Researcher: The target is a RelE/StbE family addiction module toxin from Sporomusaceae.

Target sequence: MSWKVKLSDQVVKQLKKIDPVAREMLLTYLEQRIEGSADPRRYGEPLKGNLSGYWRYRIGQYRLLCEIEDIEDNEVTVYVIAIGHRREIYYR

Starting nanobody, numbered sequentially along the chain: QVQLQESGGGLVQAGGSLRLSCAASGSISSAWRMGWYRQAPGKQRELVAAIRSNGDTSYANSVKGRFTISRDNAANTVYLQMNSLKPEDTAVYYCNVKFVPNVDEAYEYWGQGTQVTVSS

Predicted starting complex, target first:
């Protein structure tokens, strides 16, 4: 099973606005804990309710809203669709 | 506030082709993901194909190589080209459009469905 991380256009734009130190922290997490992991579902948590089907990773004050797509037998993609701050309603 | 209407379904012989269309009543240019799902009688709805805002696509293993999803943002339309159809593809096909979740707005929209029947 191989894992891939892909970023939405919105996330790419958000990363450009984030402090460079925090941006490096987020990119390192994606690379090591998600893409490089044997099981990235060991980290983060599934969301519930009207957000059922989404996955959230918590990294310092930041939250990554993701969709994990395992539609193909030998490939799983973690699609990062938004970055939020812990103070925002959806990312607390 | 987007309404989705599927079309292009019908009865087709095995080995044939159909092209499904999903017309949106509003802009889908900011949707992060659009997809086609299907549900056969007595089965759960399953994802068939998805296309993301950056153009990336994904397909269920059972349709890979035979089905192609595409989008036309100017026409607010998503397509599913279905080739080499099999009886096992018989189902109601639903269009789905997803926006980034928001506190006060619906972020996921579904069409009413269009029947595809593949006879042997």

Modeller: All structures and effects on binding here are computed, not measured.

Researcher: The first design is Y107W, in CDR3. What does the tyrosine touch, and how does tryptophan compare?

Modeller: Y107 lies against the target's N50, L51 and Y54 and hydrogen-bonds to the N50 backbone. The substitution is predicted to diminish binding. The complex cannot be modelled reliably, so I can only suggest that the larger ring fits badly or misses that hydrogen bond.

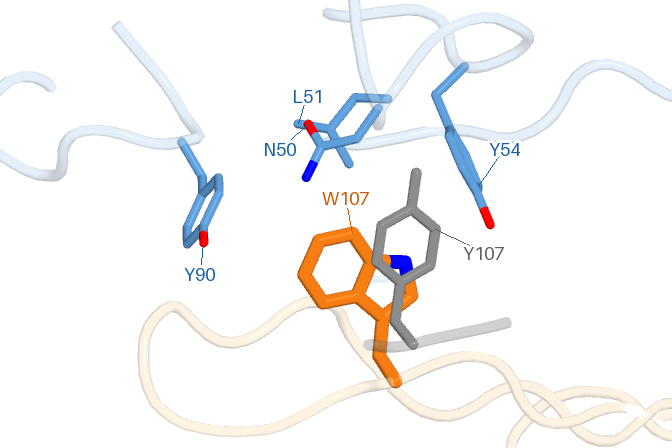
Y107W near target N50, L51, Y54 and Y90, with the old side chain gray, the new one orange and target residues blue. Throughout, dashed lines are the polar contacts of just the one model drawn; a bond that most other predictions lack is treated as absent in the text.

Researcher: V100, also in CDR3, only grazes the target's Q10, I81 and A82. What about V100E?

Modeller: It is a poorer predicted binder, with no dependable placement on the target. A carboxylate is costly to strip of water, and the nonpolar I81 and A82 would probably offer little in return.

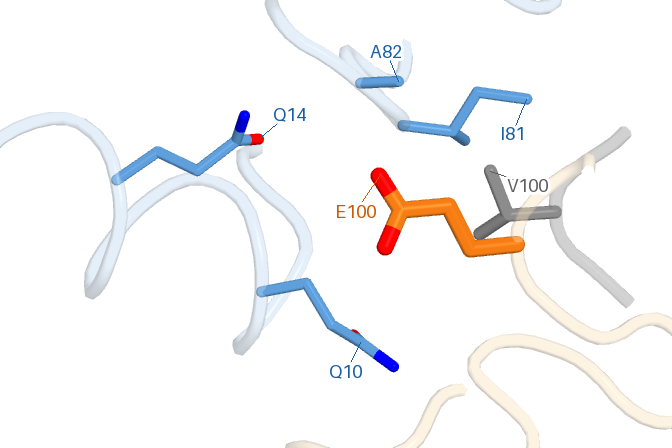
V100E with target Q10, Q14, I81 and A82.

Researcher: In CDR1, R33 rests on the target's E67 and forms salt bridges with E67 and E69. What does R33Q do?

Modeller: Predicted binding is essentially unchanged, and the parent sequence stays. Glutamine only brushes E67, and the nanobody's framework A60 loses contact with target I71. These salt bridges seem to contribute little net benefit here.

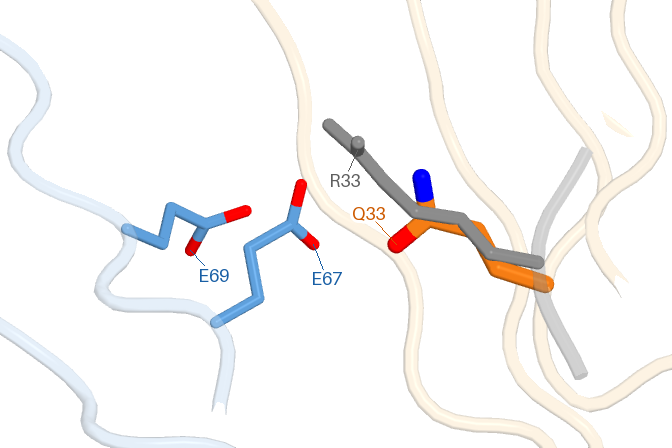
R33Q with target E67 and E69.

Researcher: D56 in CDR2 sits against the target's K6 in a salt bridge. How does D56W fare?

Modeller: It brings a predicted gain and becomes the parent sequence. Tryptophan spreads across the target's K6, L7, S8 and Y79, and the nanobody shifts. Its W32 now hydrogen-bonds to target E67 instead of packing there, while its R33 loses target E69 and its A60 leaves target I71. Covering this stretch of strand with a broad ring is probably worth more than the original charge pair.

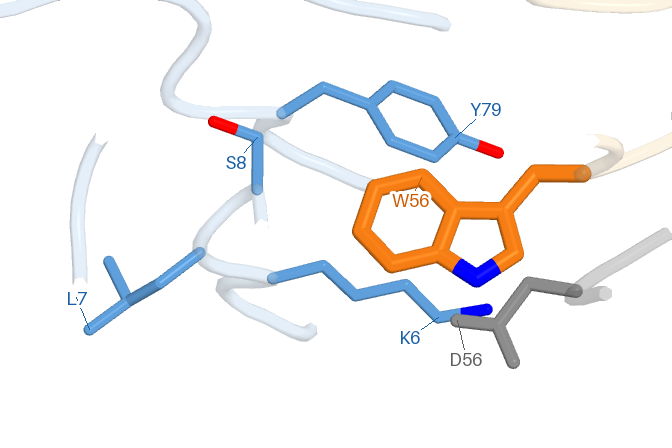
D56W with target K6, L7, S8 and Y79.

Researcher: Nearby in CDR2, S58 hydrogen-bonds to the target's E69. What happens with S58G?

Modeller: The predicted loss is large, and no trustworthy binding mode emerges. Glycine removes the hydroxyl and makes the backbone more flexible, either of which could unsettle this part of the interface.

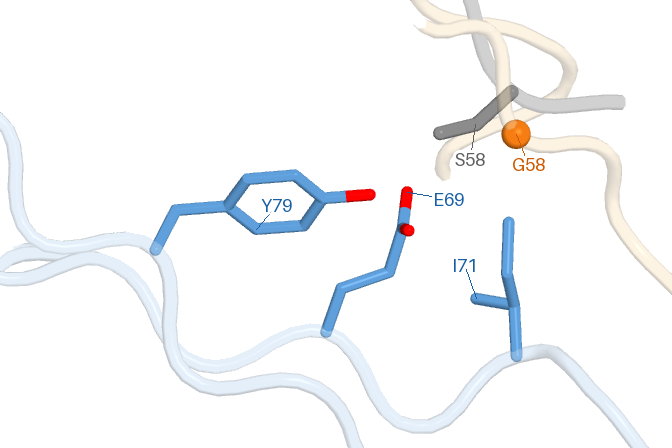
S58G with target E69, I71 and Y79.

Researcher: And R52H? In the parent sequence, this CDR2 arginine pairs with the target's E67 and E69 and lies against Y79.

Modeller: That substitution is computed to be unfavorable. Histidine keeps the Y79 contact but neither salt bridge, likely because it is shorter and mostly uncharged. The nanobody moves: its R33 regains target E69, its S53 hydrogen-bonds to target Y79, and its W32 returns to packing on target E67 without the hydrogen bond. Those adjustments apparently fail to compensate.

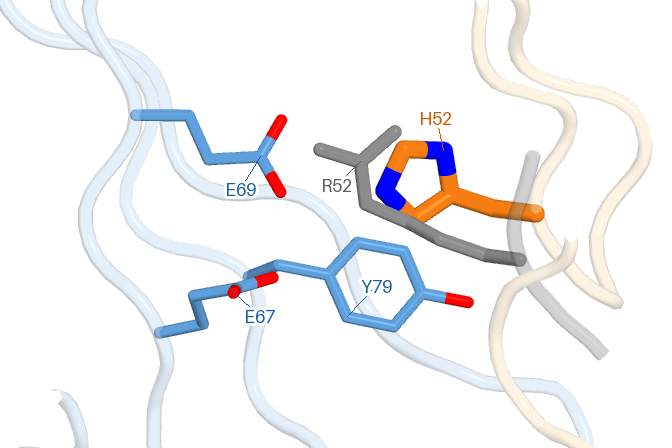
R52H with target E67, E69 and Y79.

Researcher: Back in CDR1, R33 now bridges to the target's E67 alone. What is the prediction for R33L?

Modeller: It is a much poorer predicted binder. Leucine rests against E67 but cannot pair with its charge. Since glutamine was tolerated, the position may need polarity more than a positive charge, although that design had a different parent sequence.

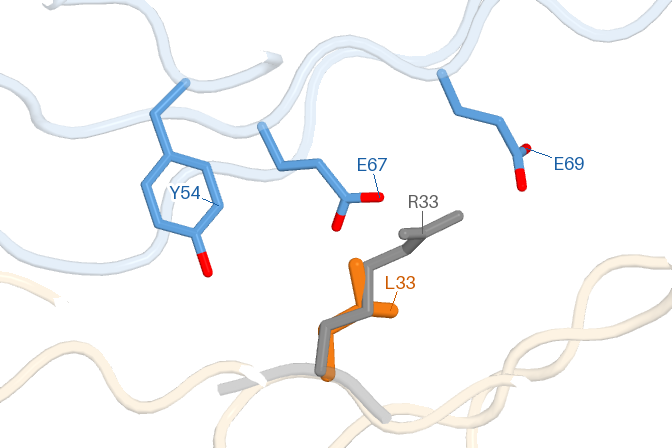
R33L with target Y54, E67 and E69.

Researcher: F99 in CDR3 makes a backbone hydrogen bond to the target's Y54. Does F99L matter?

Modeller: It is predicted to diminish binding sharply, leaving the arrangement of the complex uncertain. Leucine has the same backbone groups, so that contact doesn't explain the result. The phenyl ring may help hold CDR3 in shape.

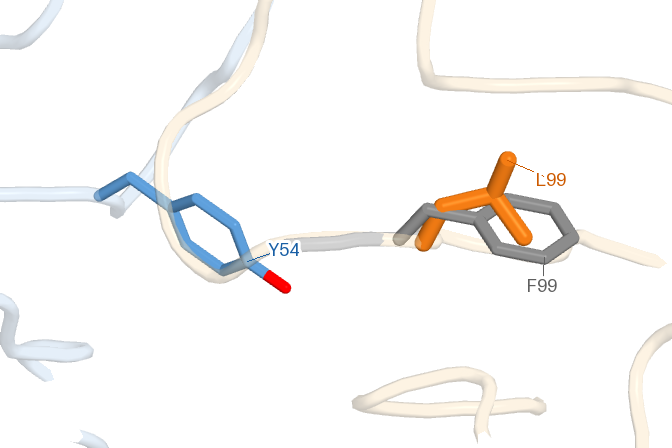
F99L near target Y54, with the variant laid onto the earlier design's pose.

Researcher: A106, further along CDR3, has no consistent contact with the target. What about A106Y?

Modeller: This one is predicted to boost binding, and it joins D56W in the parent sequence. Tyrosine reaches the target's L47 and Y54. Elsewhere in CDR3, V103 gains a backbone hydrogen bond to target R56, and D104 a salt bridge with target R63. The ring probably covers nonpolar surface beyond alanine's reach and helps seat the rest of the loop.

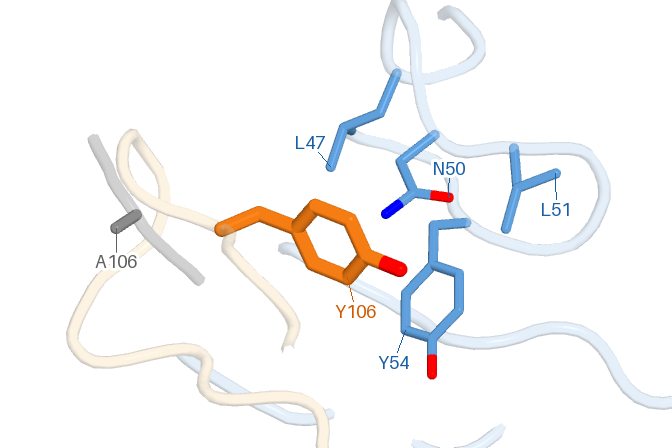
A106Y with target L47, N50, L51 and Y54, the old binder laid onto the new pose.

Researcher: E108 in CDR3 only skims the target's N50. How does E108D compare?

Modeller: The computed effect is about neutral, so it isn't carried forward. Aspartate sits more closely against N50, but the charge is the same, and this marginal contact seems to count for little.

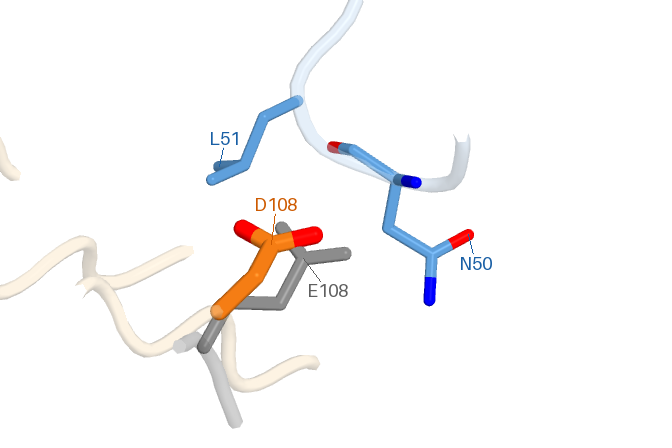
E108D with target N50 and L51.

Researcher: W32 in CDR1 contacts the target's S8, Y54, Y79 and I81 and hydrogen-bonds to E67. What does W32F do?

Modeller: It is computed to be strongly unfavorable, and the nanobody has no well-defined position on the target. Phenylalanine is smaller and lacks the indole NH, so it likely gives up both coverage and the hydrogen bond. This design can't separate those effects.

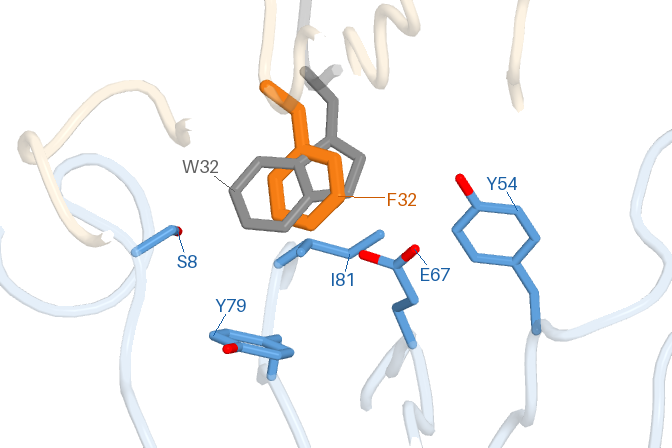
W32F with target S8, Y54, E67, Y79 and I81.

Researcher: In CDR3, V103 now nestles among the target's R63, L65, A82, I83 and G84, with its backbone bonded to R56. What about V103N?

Modeller: The result is a predicted loss. Asparagine leaves that site and just grazes target Y90. As the nanobody shifts, its V100 comes off target L65 and I81, and D104 loses its salt bridge, though its F99 backbone and P101 pick up target Y54. A polar amide seems ill suited to the largely nonpolar spot valine fills.

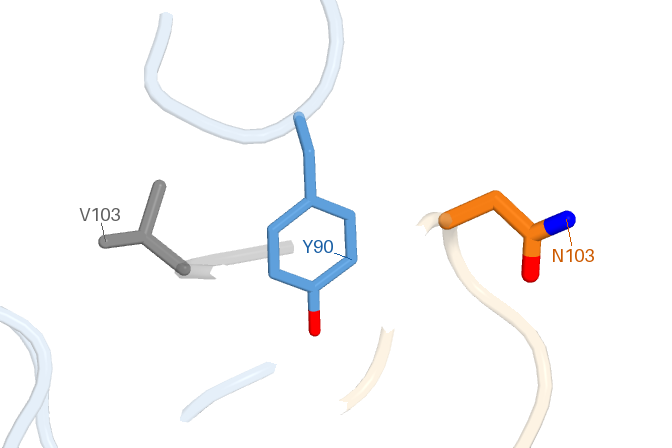
V103N near target Y90, with the old binder laid onto the new pose.

Researcher: Would V103S, a smaller residue at that same site, behave differently?

Modeller: It too is a poorer predicted binder than the parent sequence. Serine loses valine's contacts and makes only a glancing one with target Y90. Small size alone is apparently insufficient without valine's methyl groups.

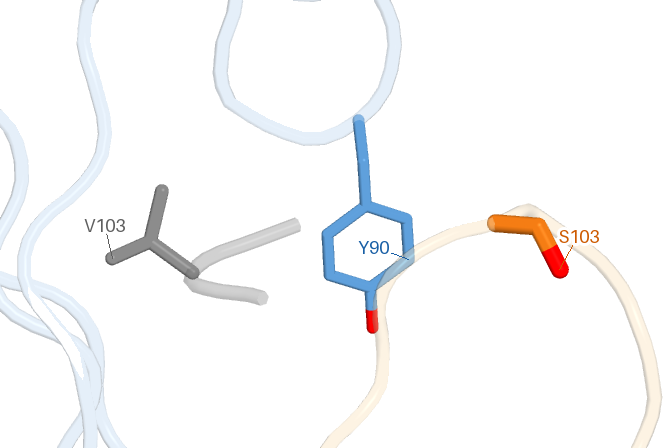
V103S near target Y90, with the old binder laid onto the new pose.

Researcher: And V103M, which replaces that valine with a longer nonpolar chain?

Modeller: Methionine is also computed to be unfavorable. It keeps the backbone bond to target R56 and touches R63, L64, L65, A82 and G84, so the contacts don't readily explain the loss. Valine's compact, branched shape may fit better or restrain the loop more than a flexible chain does.

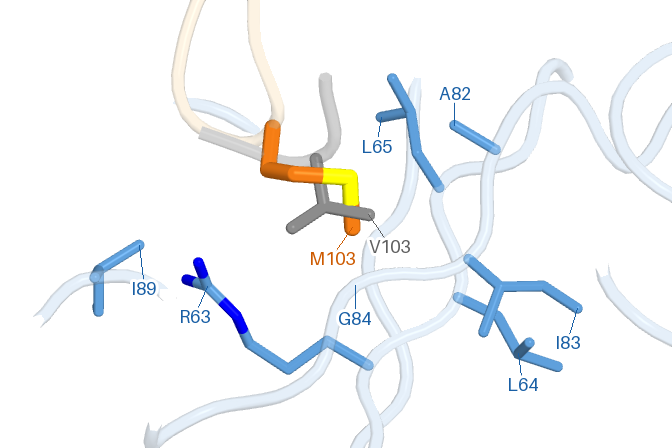
V103M with target R63, L64, L65, A82, I83, G84 and I89.

Researcher: Next door, D104 has its salt bridge with the target's R63. How does D104E fare?

Modeller: There is no appreciable change in predicted binding, and the parent sequence keeps aspartate. Glutamate lies against target I89 instead of pairing with R63. Either the new contact offsets the old, or the salt bridge is a minor contributor.

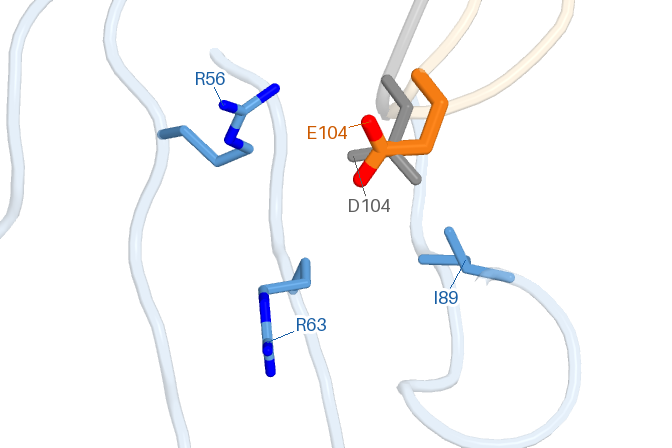
D104E with target R56, R63 and I89.

Researcher: What about V103K, at the valine that sits by the target's R56, R63 and L65?

Modeller: Lysine is predicted to diminish binding. It makes only faint contact with target Y90, and the nanobody repositions, losing the D104 salt bridge while its F99 backbone bonds to target Y54. Nearby target arginines may repel the charge, but the results at this position together suggest a need for a short, branched, nonpolar side chain.

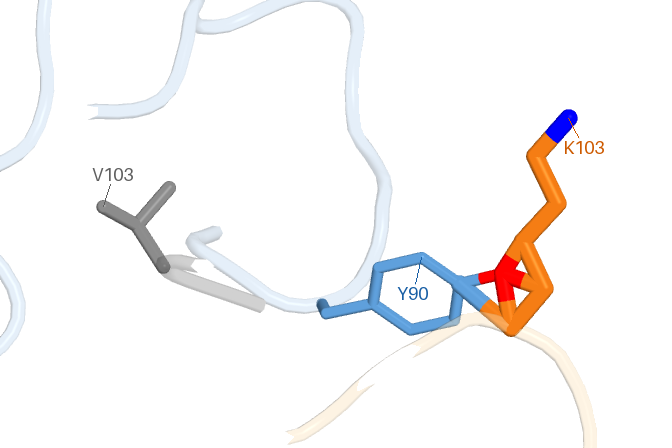
V103K near target Y90, with the old binder laid onto the new pose.

Researcher: K98 in CDR3 began in a salt bridge with the target's E67 and now rests on Y54. What does K98I do?

Modeller: It gives a better predicted binder and enters the parent sequence. Isoleucine contacts both L51 and Y54 on the target. The nanobody's framework K64 regains its salt bridge with target E72, while V103 loses touch with target A82. With the lysine no longer paired, a hydrophobic residue probably suits this leucine and tyrosine surface better.

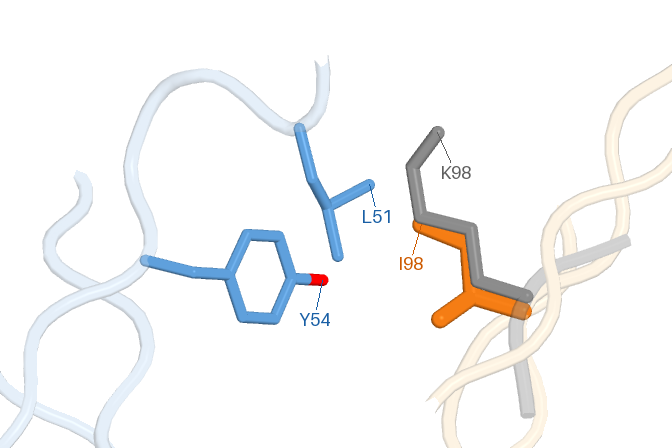
K98I with target L51 and Y54.

Researcher: R52 in CDR2 bridges to the target's E67 and E69, and both lies against and hydrogen-bonds to Y79. What about R52M?

Modeller: That is a predicted loss, so arginine stays. Methionine preserves the packing against Y79 but none of the polar bonds. As with histidine, touching the ring seems insufficient without a long, positively charged side chain to meet the glutamates.

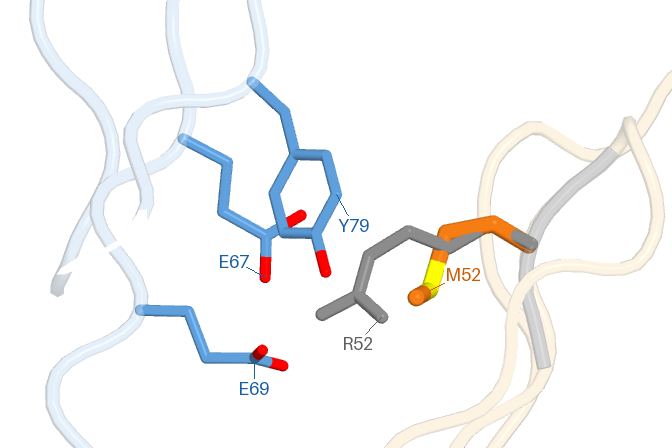
R52M with target E67, E69 and Y79.

Researcher: Which design comes out best overall?

Modeller: D56W/K98I/A106Y is a far better predicted binder than the starting nanobody, and its interface is modelled with confidence.

Its sequence is: QVQLQESGGGLVQAGGSLRLSCAASGSISSAWRMGWYRQAPGKQRELVAAIRSNGWTSYANSVKGRFTISRDNAANTVYLQMNSLKPEDTAVYYCNVIFVPNVDEYYEYWGQGTQVTVSS

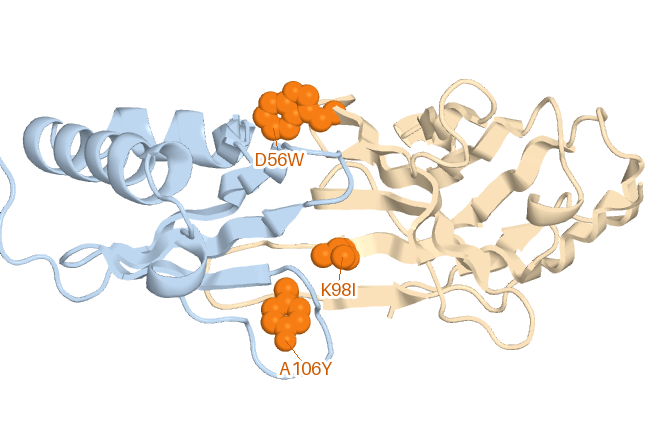
The final complex, with the target pale blue, the binder pale orange and the side chains that differ from the start as orange spheres.

Researcher: So what does this target want from a binder?

Modeller: The predictions favor polar partners for its acidic patch, flanked by aromatic and hydrophobic packing. The nanobody's R52 pairs with target E67 and E69, S58 hydrogen-bonds to E69, and position 33 seems to need a polar residue beside E67. Tryptophan at 32 both bonds to target E67 and covers S8, Y54, Y79 and I81, while tryptophan at 56 covers target K6, L7 and Y79.

In CDR3, the predictions favor isoleucine at 98 against target L51 and Y54, and tyrosine at 106, which ends up on target L47 and L51 with a hydrogen bond to the K48 backbone. Compact valines suit position 100, by target L65 and I81, and position 103, by target R63, L64, L65 and G84. Positions 104 and 108 tolerate either acidic residue.

The substitutions to avoid, going by the predictions, are those that remove the charge at 52 or the hydroxyl at 58, make 33 hydrophobic, put an acid at 100, or make 103 polar or longer. Even conservative-looking replacements of W32, F99 and Y107 are computed to be unfavorable.